Engineer: The target is a DUF4440 domain-containing protein from Actinomycetes: MTEQIYALWQRMEQGWALGDGAAFASVFAEDVDFVTVRGEELFGRRAVAAGHSQLFAGPYRDTKLTAEISLIRPLNSEISVVHVTSSIAPAGISTHAQAVVVRREGGWEIAAFHNMIPKGKS

The starting nanobody, numbered sequentially along the chain, is: EVQLVESGGGLVQAGGSLRLSCAASGRTDDTALMGWFRQAPGKERTFVARIMLSSDSTYYADSVKGRFTISRDNAKNTVYLQMNSLKPEDTAIYYCAAFEAGLFGAPNAYWGQGTQVTVSS

Computed backbone of the complex, before any changes:
């Protein structure tokens, strides 16, 4: 369970490094509920993939995402809450996210992902 | 929000140079990077260059590497694009963009009005 949940963020990091929006988004549920740091709502893996593909086409090309999980809290054997701090080098951006990960027939995936920028980071 | 004003476009002969400027005003403390995009007639807008505001790290589209240089003056909140060895293929409307520090999803981007660059043979 825990190892499989860490693997989701490892795949996310790999997709980011490759600049591949579809690979980056593959860790999310098809119907993921995704909230950006500005509070904008994106619905579905396809929307997440498209948004990141535009970033990877130039602005965020040649950057590295690093994710550090600080909490994995099981709600039951198939659902966990995850807290993660993510940073992008060399952009100097850090975010915190709360995620809900669920176990499906194909393995674990992120069903909800809510981002924020910590106020104390500056 | 961020307001962007481009200047420096114009008509130039192939092989010539132009320097574009983009002055940023408003709430700039949440901006992670600034860059340049261009839109040729009948084409979609494409990436040219960007600079990271925290590190000055740059990245260029392959079509402009070695000819274009992005830089900035932090004291004036201004980003520059030095365009050398211009080709007719560089003819486009050049847009300055500022991207907010947004890590997941579609970070908001602010766009200038654009400045026309025309390179004649």

Analyst: All structures and binding effects here come from computation, not measurement.

Engineer: What do p.Tyr59Glu and p.Phe104Leu do to the binder?

Analyst: They are predicted to impair binding, so the starting sequence remains the working design. Originally, Tyr59 in CDR2 rests against target Arg61 and Asp62, while Phe104 in CDR3 meets a largely hydrophobic target patch including Phe24, Phe34 and Phe113. The mutant cannot be placed reliably, so contacts cannot explain the loss.

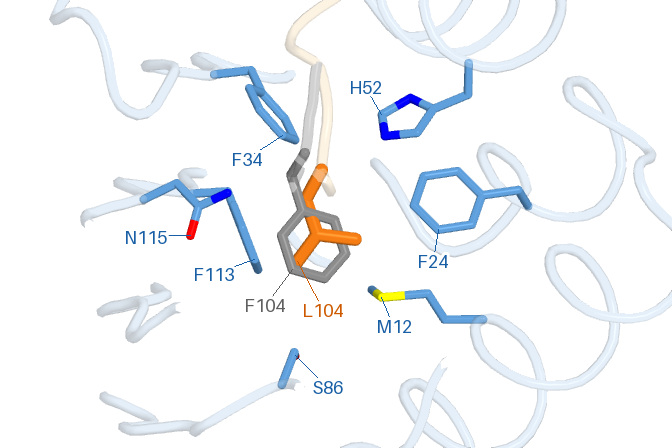
The p.Phe104Leu site, with the old side chain gray, the new one orange, and target residues including Phe24, Phe34 and Phe113 blue. The close-ups each come from a single predicted structure, whose polar contacts are dashed; the text counts only contacts that most of the models share.

Engineer: What about p.Ala106Leu and p.Asn108Ser in CDR3?

Analyst: Predicted affinity rises sharply, and this becomes the working design. Ala106 only grazes the target, whereas leucine lies against target Gln54 and hydrogen-bonds to it through its backbone. Ser108 replaces asparagine's packing against target Arg38 with a backbone hydrogen bond, and also bonds to target Glu40. Binder Tyr110 gains contact with Arg38, and binder Phe104 trades target Phe24 and Asn115 for Thr36 and Leu42. Both the larger nonpolar surface and the new hydrogen bonds may help.

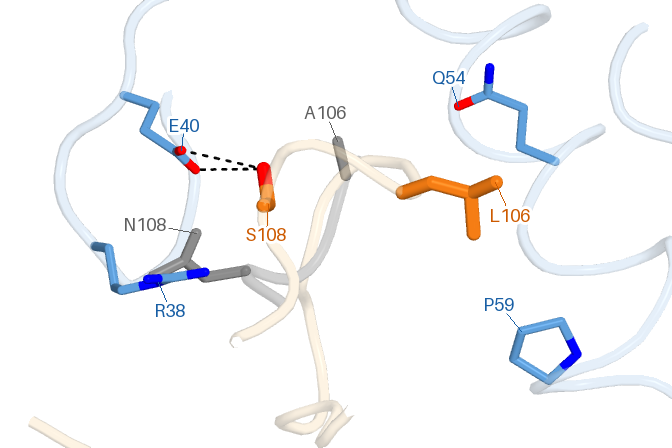
Mutations p.Ala106Leu and p.Asn108Ser near target Arg38, Glu40 and Gln54, with the old binder laid onto the new pose.

Engineer: And p.Phe104Ala with p.Gly105Ser, in the same loop?

Analyst: This is expected to be a stronger binder, and it becomes the working design. Phenylalanine's broad contact, including target Thr36, Leu42 and His52, shrinks to alanine touching target Phe34. Position 105 stays marginal, but the backbone of binder Leu103 gains a hydrogen bond to target Tyr60. Less bulk may let the loop settle better, though neither mutation is isolated.

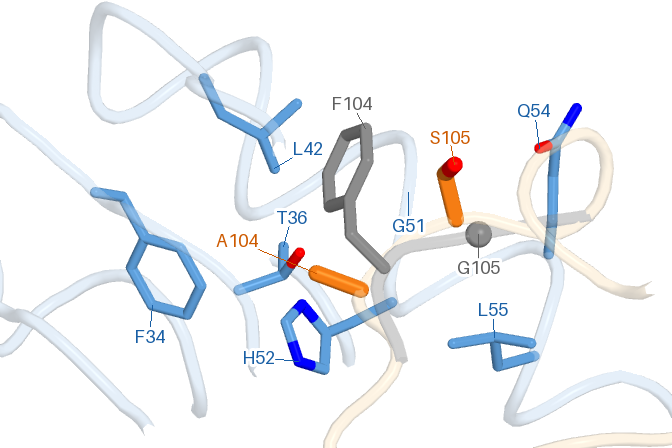
Mutations p.Phe104Ala and p.Gly105Ser with target Phe34, Thr36, Leu42 and His52.

Engineer: How do p.Gly102Asn and p.Leu106Tyr fare?

Analyst: They score far below the working design. In CDR3, Asn102 reaches target Ile88 and bonds to Thr95, where glycine makes little contact. Tyr106 keeps leucine's contact with target Gln54, bonds to its backbone and reaches Pro59. Despite these additions, binder Leu103 loses its bond to target Tyr60, suggesting that the larger side chains displace the loop.

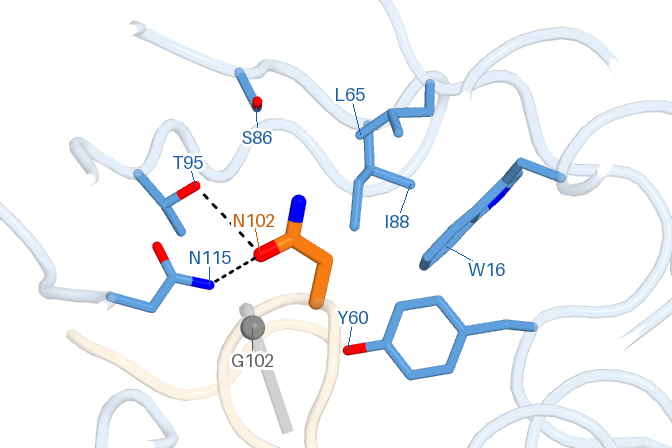
Mutation p.Gly102Asn among target Tyr60, Ile88 and Thr95.

Engineer: What happens with p.Phe99Leu and p.Leu106Asp?

Analyst: Predicted affinity falls steeply. In the working design's CDR3, Phe99 lies against target Leu55 and Pro59, and Leu106 against target Gln54. Aspartate would put a charge where leucine packs, which could be costly, but the mutant has no dependable pose to confirm this.

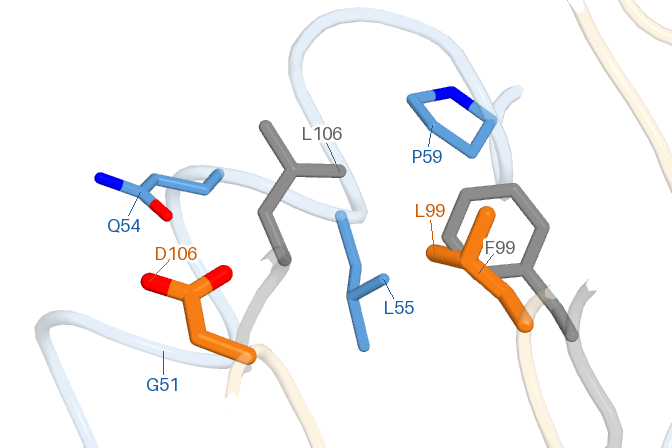
Mutations p.Phe99Leu and p.Leu106Asp beside target Gln54, Leu55 and Pro59.

Engineer: Suppose p.Phe99Leu comes with p.Ser54Asn instead?

Analyst: Predicted binding is about unchanged, and the working design stays. In CDR2, Asn54 bonds to the backbone of target Pro90 and Ala91, which serine only brushes in this model. Leu99 keeps target Pro59 but loses Leu55. That points toward Asp106 as the earlier problem, although Asn54 could be masking a cost here.

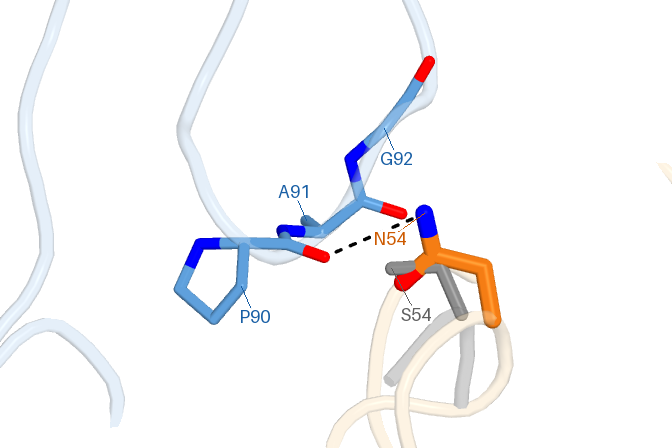
Mutation p.Ser54Asn beside target Pro90, Ala91 and Gly92.

Engineer: What of p.Leu106Glu and p.Tyr110Phe in CDR3?

Analyst: The design is expected to be a much weaker binder. Phe110 still meets target Arg38, but Glu106 gives up most of leucine's contact with target Gln54. Binder Asp30 loses its salt bridge to target Lys119, and binder Leu103 its bond to target Tyr60. Again, a negative charge seems a poor substitute for leucine.

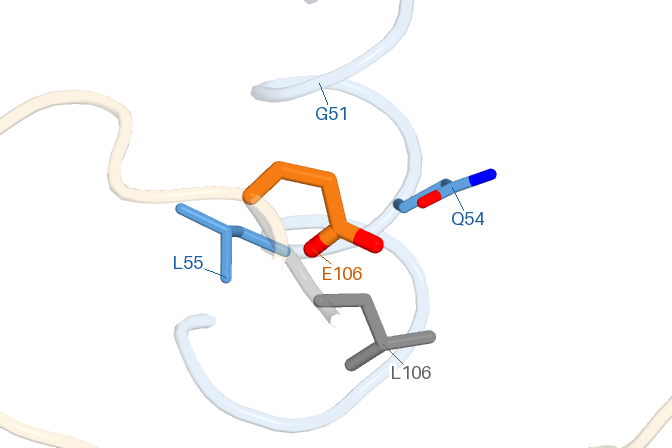
Mutation p.Leu106Glu near target Gly51, Gln54 and Leu55, with the old binder laid onto the new pose.

Engineer: And p.Asp30Ser with p.Leu106Pro?

Analyst: They are predicted to impair binding severely. Ser30 in CDR1 still touches target Ile117 but lacks the charge to pair with Lys119. Pro106 loses target Gln54, and the bond from binder Leu103 to target Tyr60 disappears. Proline's restricted backbone may distort CDR3, though the lost salt bridge could also matter.

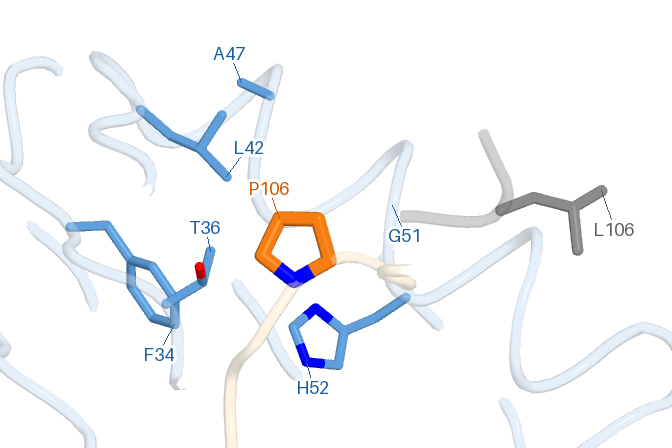
Mutation p.Leu106Pro with target Leu42, Gly51 and His52, the old binder superimposed on the new pose.

Engineer: What follows from p.Glu100Gln and p.Leu103Phe in CDR3?

Analyst: Predicted affinity falls. Neutral Gln100 contacts target Tyr60 and Ile117 but forfeits glutamate's salt bridge to Arg38. Phe103 keeps the backbone bond to target Tyr60 and adds packing against Val37 and Arg38. Binder Asp30 also loses its salt bridge, so the missing charge pairs plausibly outweigh the added packing.

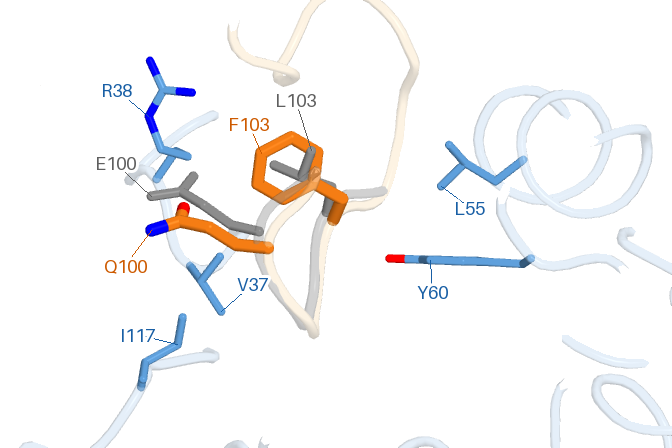
Mutations p.Glu100Gln and p.Leu103Phe with target Val37, Arg38, Tyr60 and Ile117.

Engineer: How about p.Tyr59Arg and p.Tyr110Ile?

Analyst: That pair scores below the working design. Arg59 forms a salt bridge with target Asp62 but loses tyrosine's contacts with Gly58 and Arg61. Ile110 scarcely reaches target Arg38, and binder Leu103 loses its bond to target Tyr60. Flat aromatic rings may suit these arginine-bearing surfaces better.

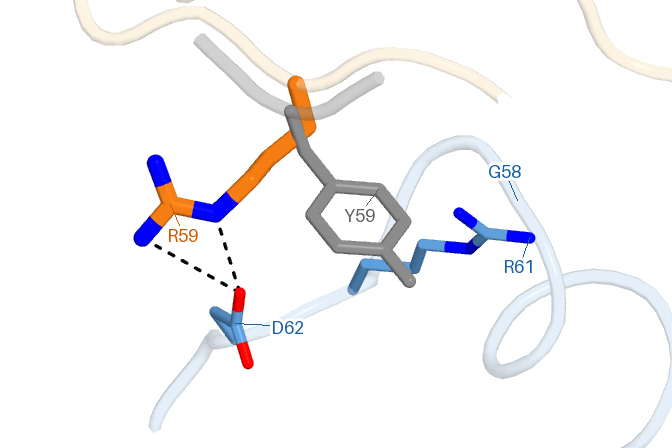
Mutation p.Tyr59Arg beside target Gly58, Arg61 and Asp62.

Engineer: What do p.Ala101Pro and p.Pro107Ala do in CDR3?

Analyst: They are predicted to improve binding, and both enter the working design. Ala101 touches target Ile93, whereas proline also reaches Ile88, Thr95 and Ile117. Position 107 contributes little contact either way. Binder Gly102 gains a backbone bond to target Tyr60, and binder Ala104 meets target Leu42. Proline's ring probably fills a mostly nonpolar patch and steadies the loop, though greater freedom at 107 may contribute.

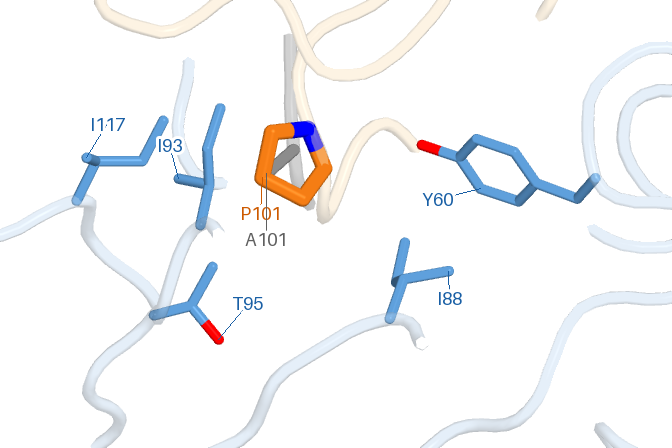
Mutation p.Ala101Pro among target Ile88, Ile93, Thr95 and Ile117.

Engineer: And p.Ser54Ala with p.Ala104Pro?

Analyst: Predicted affinity falls a long way. Ala54 lacks the hydroxyl that bonds to the backbone of target Pro90 in the working design. Pro104 keeps target Leu42 and adds Thr36 and a backbone bond with His52, but binder Gly102 and Leu103 both lose their bonds to target Tyr60. Proline here may force an unsuitable loop shape.

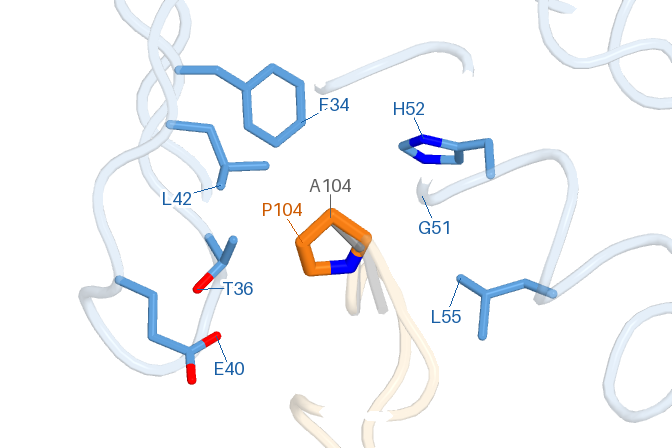
Mutation p.Ala104Pro near target Thr36, Leu42 and His52.

Engineer: What if p.Ser54Ala is paired with p.Met52Ile, also in CDR2?

Analyst: It scores about level with the working design, which is retained. Ile52 keeps target Pro90 and Ala91 but loses Thr63, while Ala54 keeps target Ala91 without serine's hydrogen bond. That bond looks dispensable, making Pro104 the likelier cause of the previous drop.

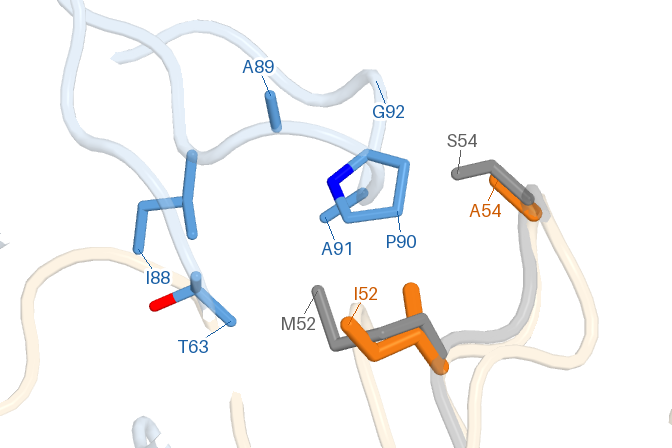
Mutations p.Met52Ile and p.Ser54Ala with target Thr63, Pro90 and Ala91.

Engineer: How does CDR1 respond to p.Asp30Ser and p.Leu33Ser?

Analyst: This is expected to be a far weaker binder. Beforehand, Asp30 touches target Ile117, and Leu33 covers target Pro59 and Tyr60. Small, polar serine would probably cover those rings poorly, but the mutant's placement is too uncertain to assign a cause.

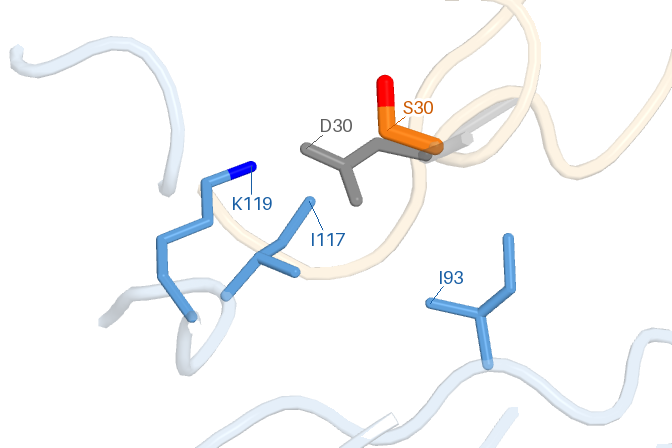
Mutation p.Asp30Ser near target Ile93, Ile117 and Lys119, with the variant laid onto the earlier design's pose.

Engineer: What about p.Glu100Ser and p.Leu103Arg?

Analyst: They are predicted to impair binding greatly. Ser100 keeps its backbone bond to target Tyr60 but loses the Arg38 salt bridge and Ile117 contact. Arg103 loses leucine's packing against target Arg38, and neither it nor binder Gly102 bonds to target Tyr60. Removing an acid and adding a positive charge near Arg38 is probably unfavorable.

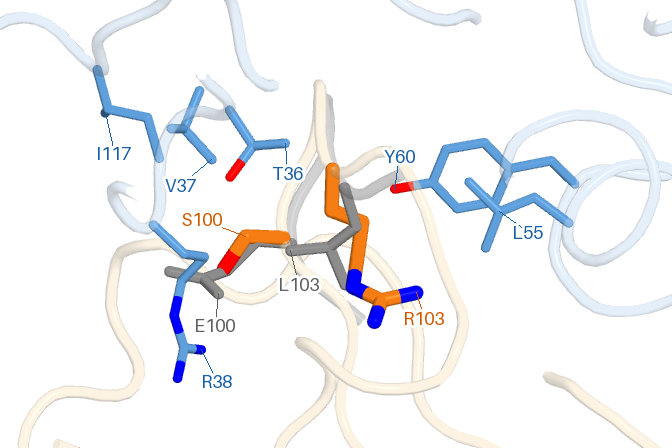
Mutations p.Glu100Ser and p.Leu103Arg with target Arg38, Tyr60 and Ile117.

Engineer: And p.Ser55Thr with p.Leu103Val?

Analyst: The result scores below the working design. Thr55 in CDR2 touches target Pro90 just as serine does. Val103 keeps its bond to target Tyr60 but contacts Leu55 instead of Arg38, and binder Glu100 and Gly102 lose their own bonds to that tyrosine. Valine is shorter and branches nearer the backbone, which may shift the loop.

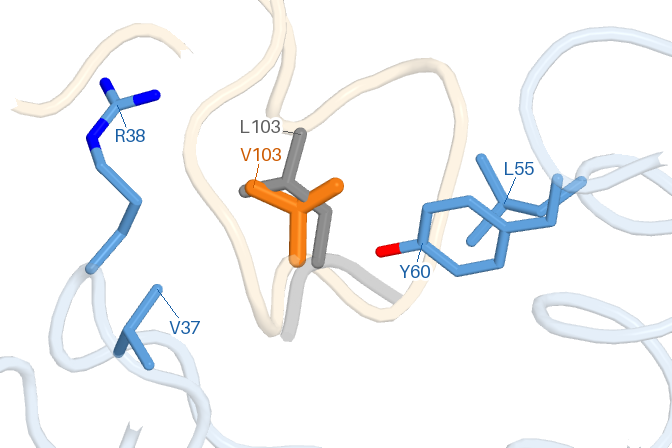
Mutation p.Leu103Val among target Arg38, Leu55 and Tyr60.

Engineer: What comes of p.Ser55Gly and p.Tyr59Phe in CDR2?

Analyst: Predicted affinity falls. Gly55 loses target Pro90, while Phe59 keeps target Gly58 and Arg61 but loses Asp62. Binder Leu33 also parts from target Pro59, and binder Ser54 loses its hydrogen bond. Either the missing tyrosine hydroxyl or glycine's flexibility could be responsible.

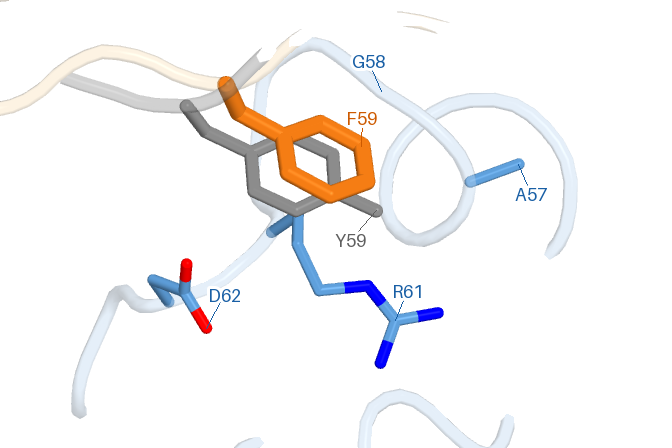
Mutation p.Tyr59Phe beside target Gly58, Arg61 and Asp62.

Engineer: Which design comes out best overall?

Analyst: The one carrying p.Ala101Pro, p.Phe104Ala, p.Gly105Ser, p.Ala106Leu, p.Pro107Ala and p.Asn108Ser, all in CDR3. It has a confidently modelled interface and is expected to be a far stronger binder than the start: EVQLVESGGGLVQAGGSLRLSCAASGRTDDTALMGWFRQAPGKERTFVARIMLSSDSTYYADSVKGRFTISRDNAKNTVYLQMNSLKPEDTAIYYCAAFEPGLASLASAYWGQGTQVTVSS

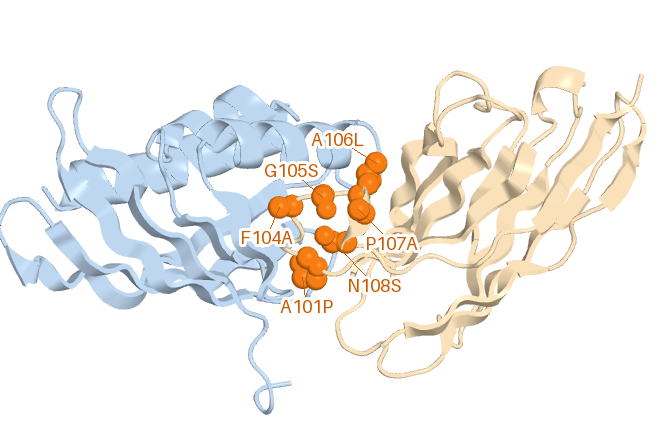
The whole final complex, target pale blue and binder pale orange, with side chains that differ from the start as orange spheres.

Engineer: So what does this target want from a binder?

Analyst: The predictions favor a CDR3 whose backbone bonds to target Tyr60, with proline at 101 against the isoleucine-rich patch, small residues at 102 and 104, and leucines at 103 and 106. Around target Arg38, they favor the binder's acidic Glu100, small polar Ser108 and aromatic Tyr110. Binder Leu33, Phe37, Phe47, Arg50 and Phe99 enclose target Pro59, with binder Tyr59 covering the adjoining stretch, while binder positions 52 and 54 appear more tolerant.

Because the mutations come in pairs, these individual preferences are inferences. The predictions disfavor acid or proline at 106, proline at 104, arginine at 103 and removing the charge at 100. They also warn against extra side-chain contacts that come at the expense of the loop's backbone bonds to target Tyr60.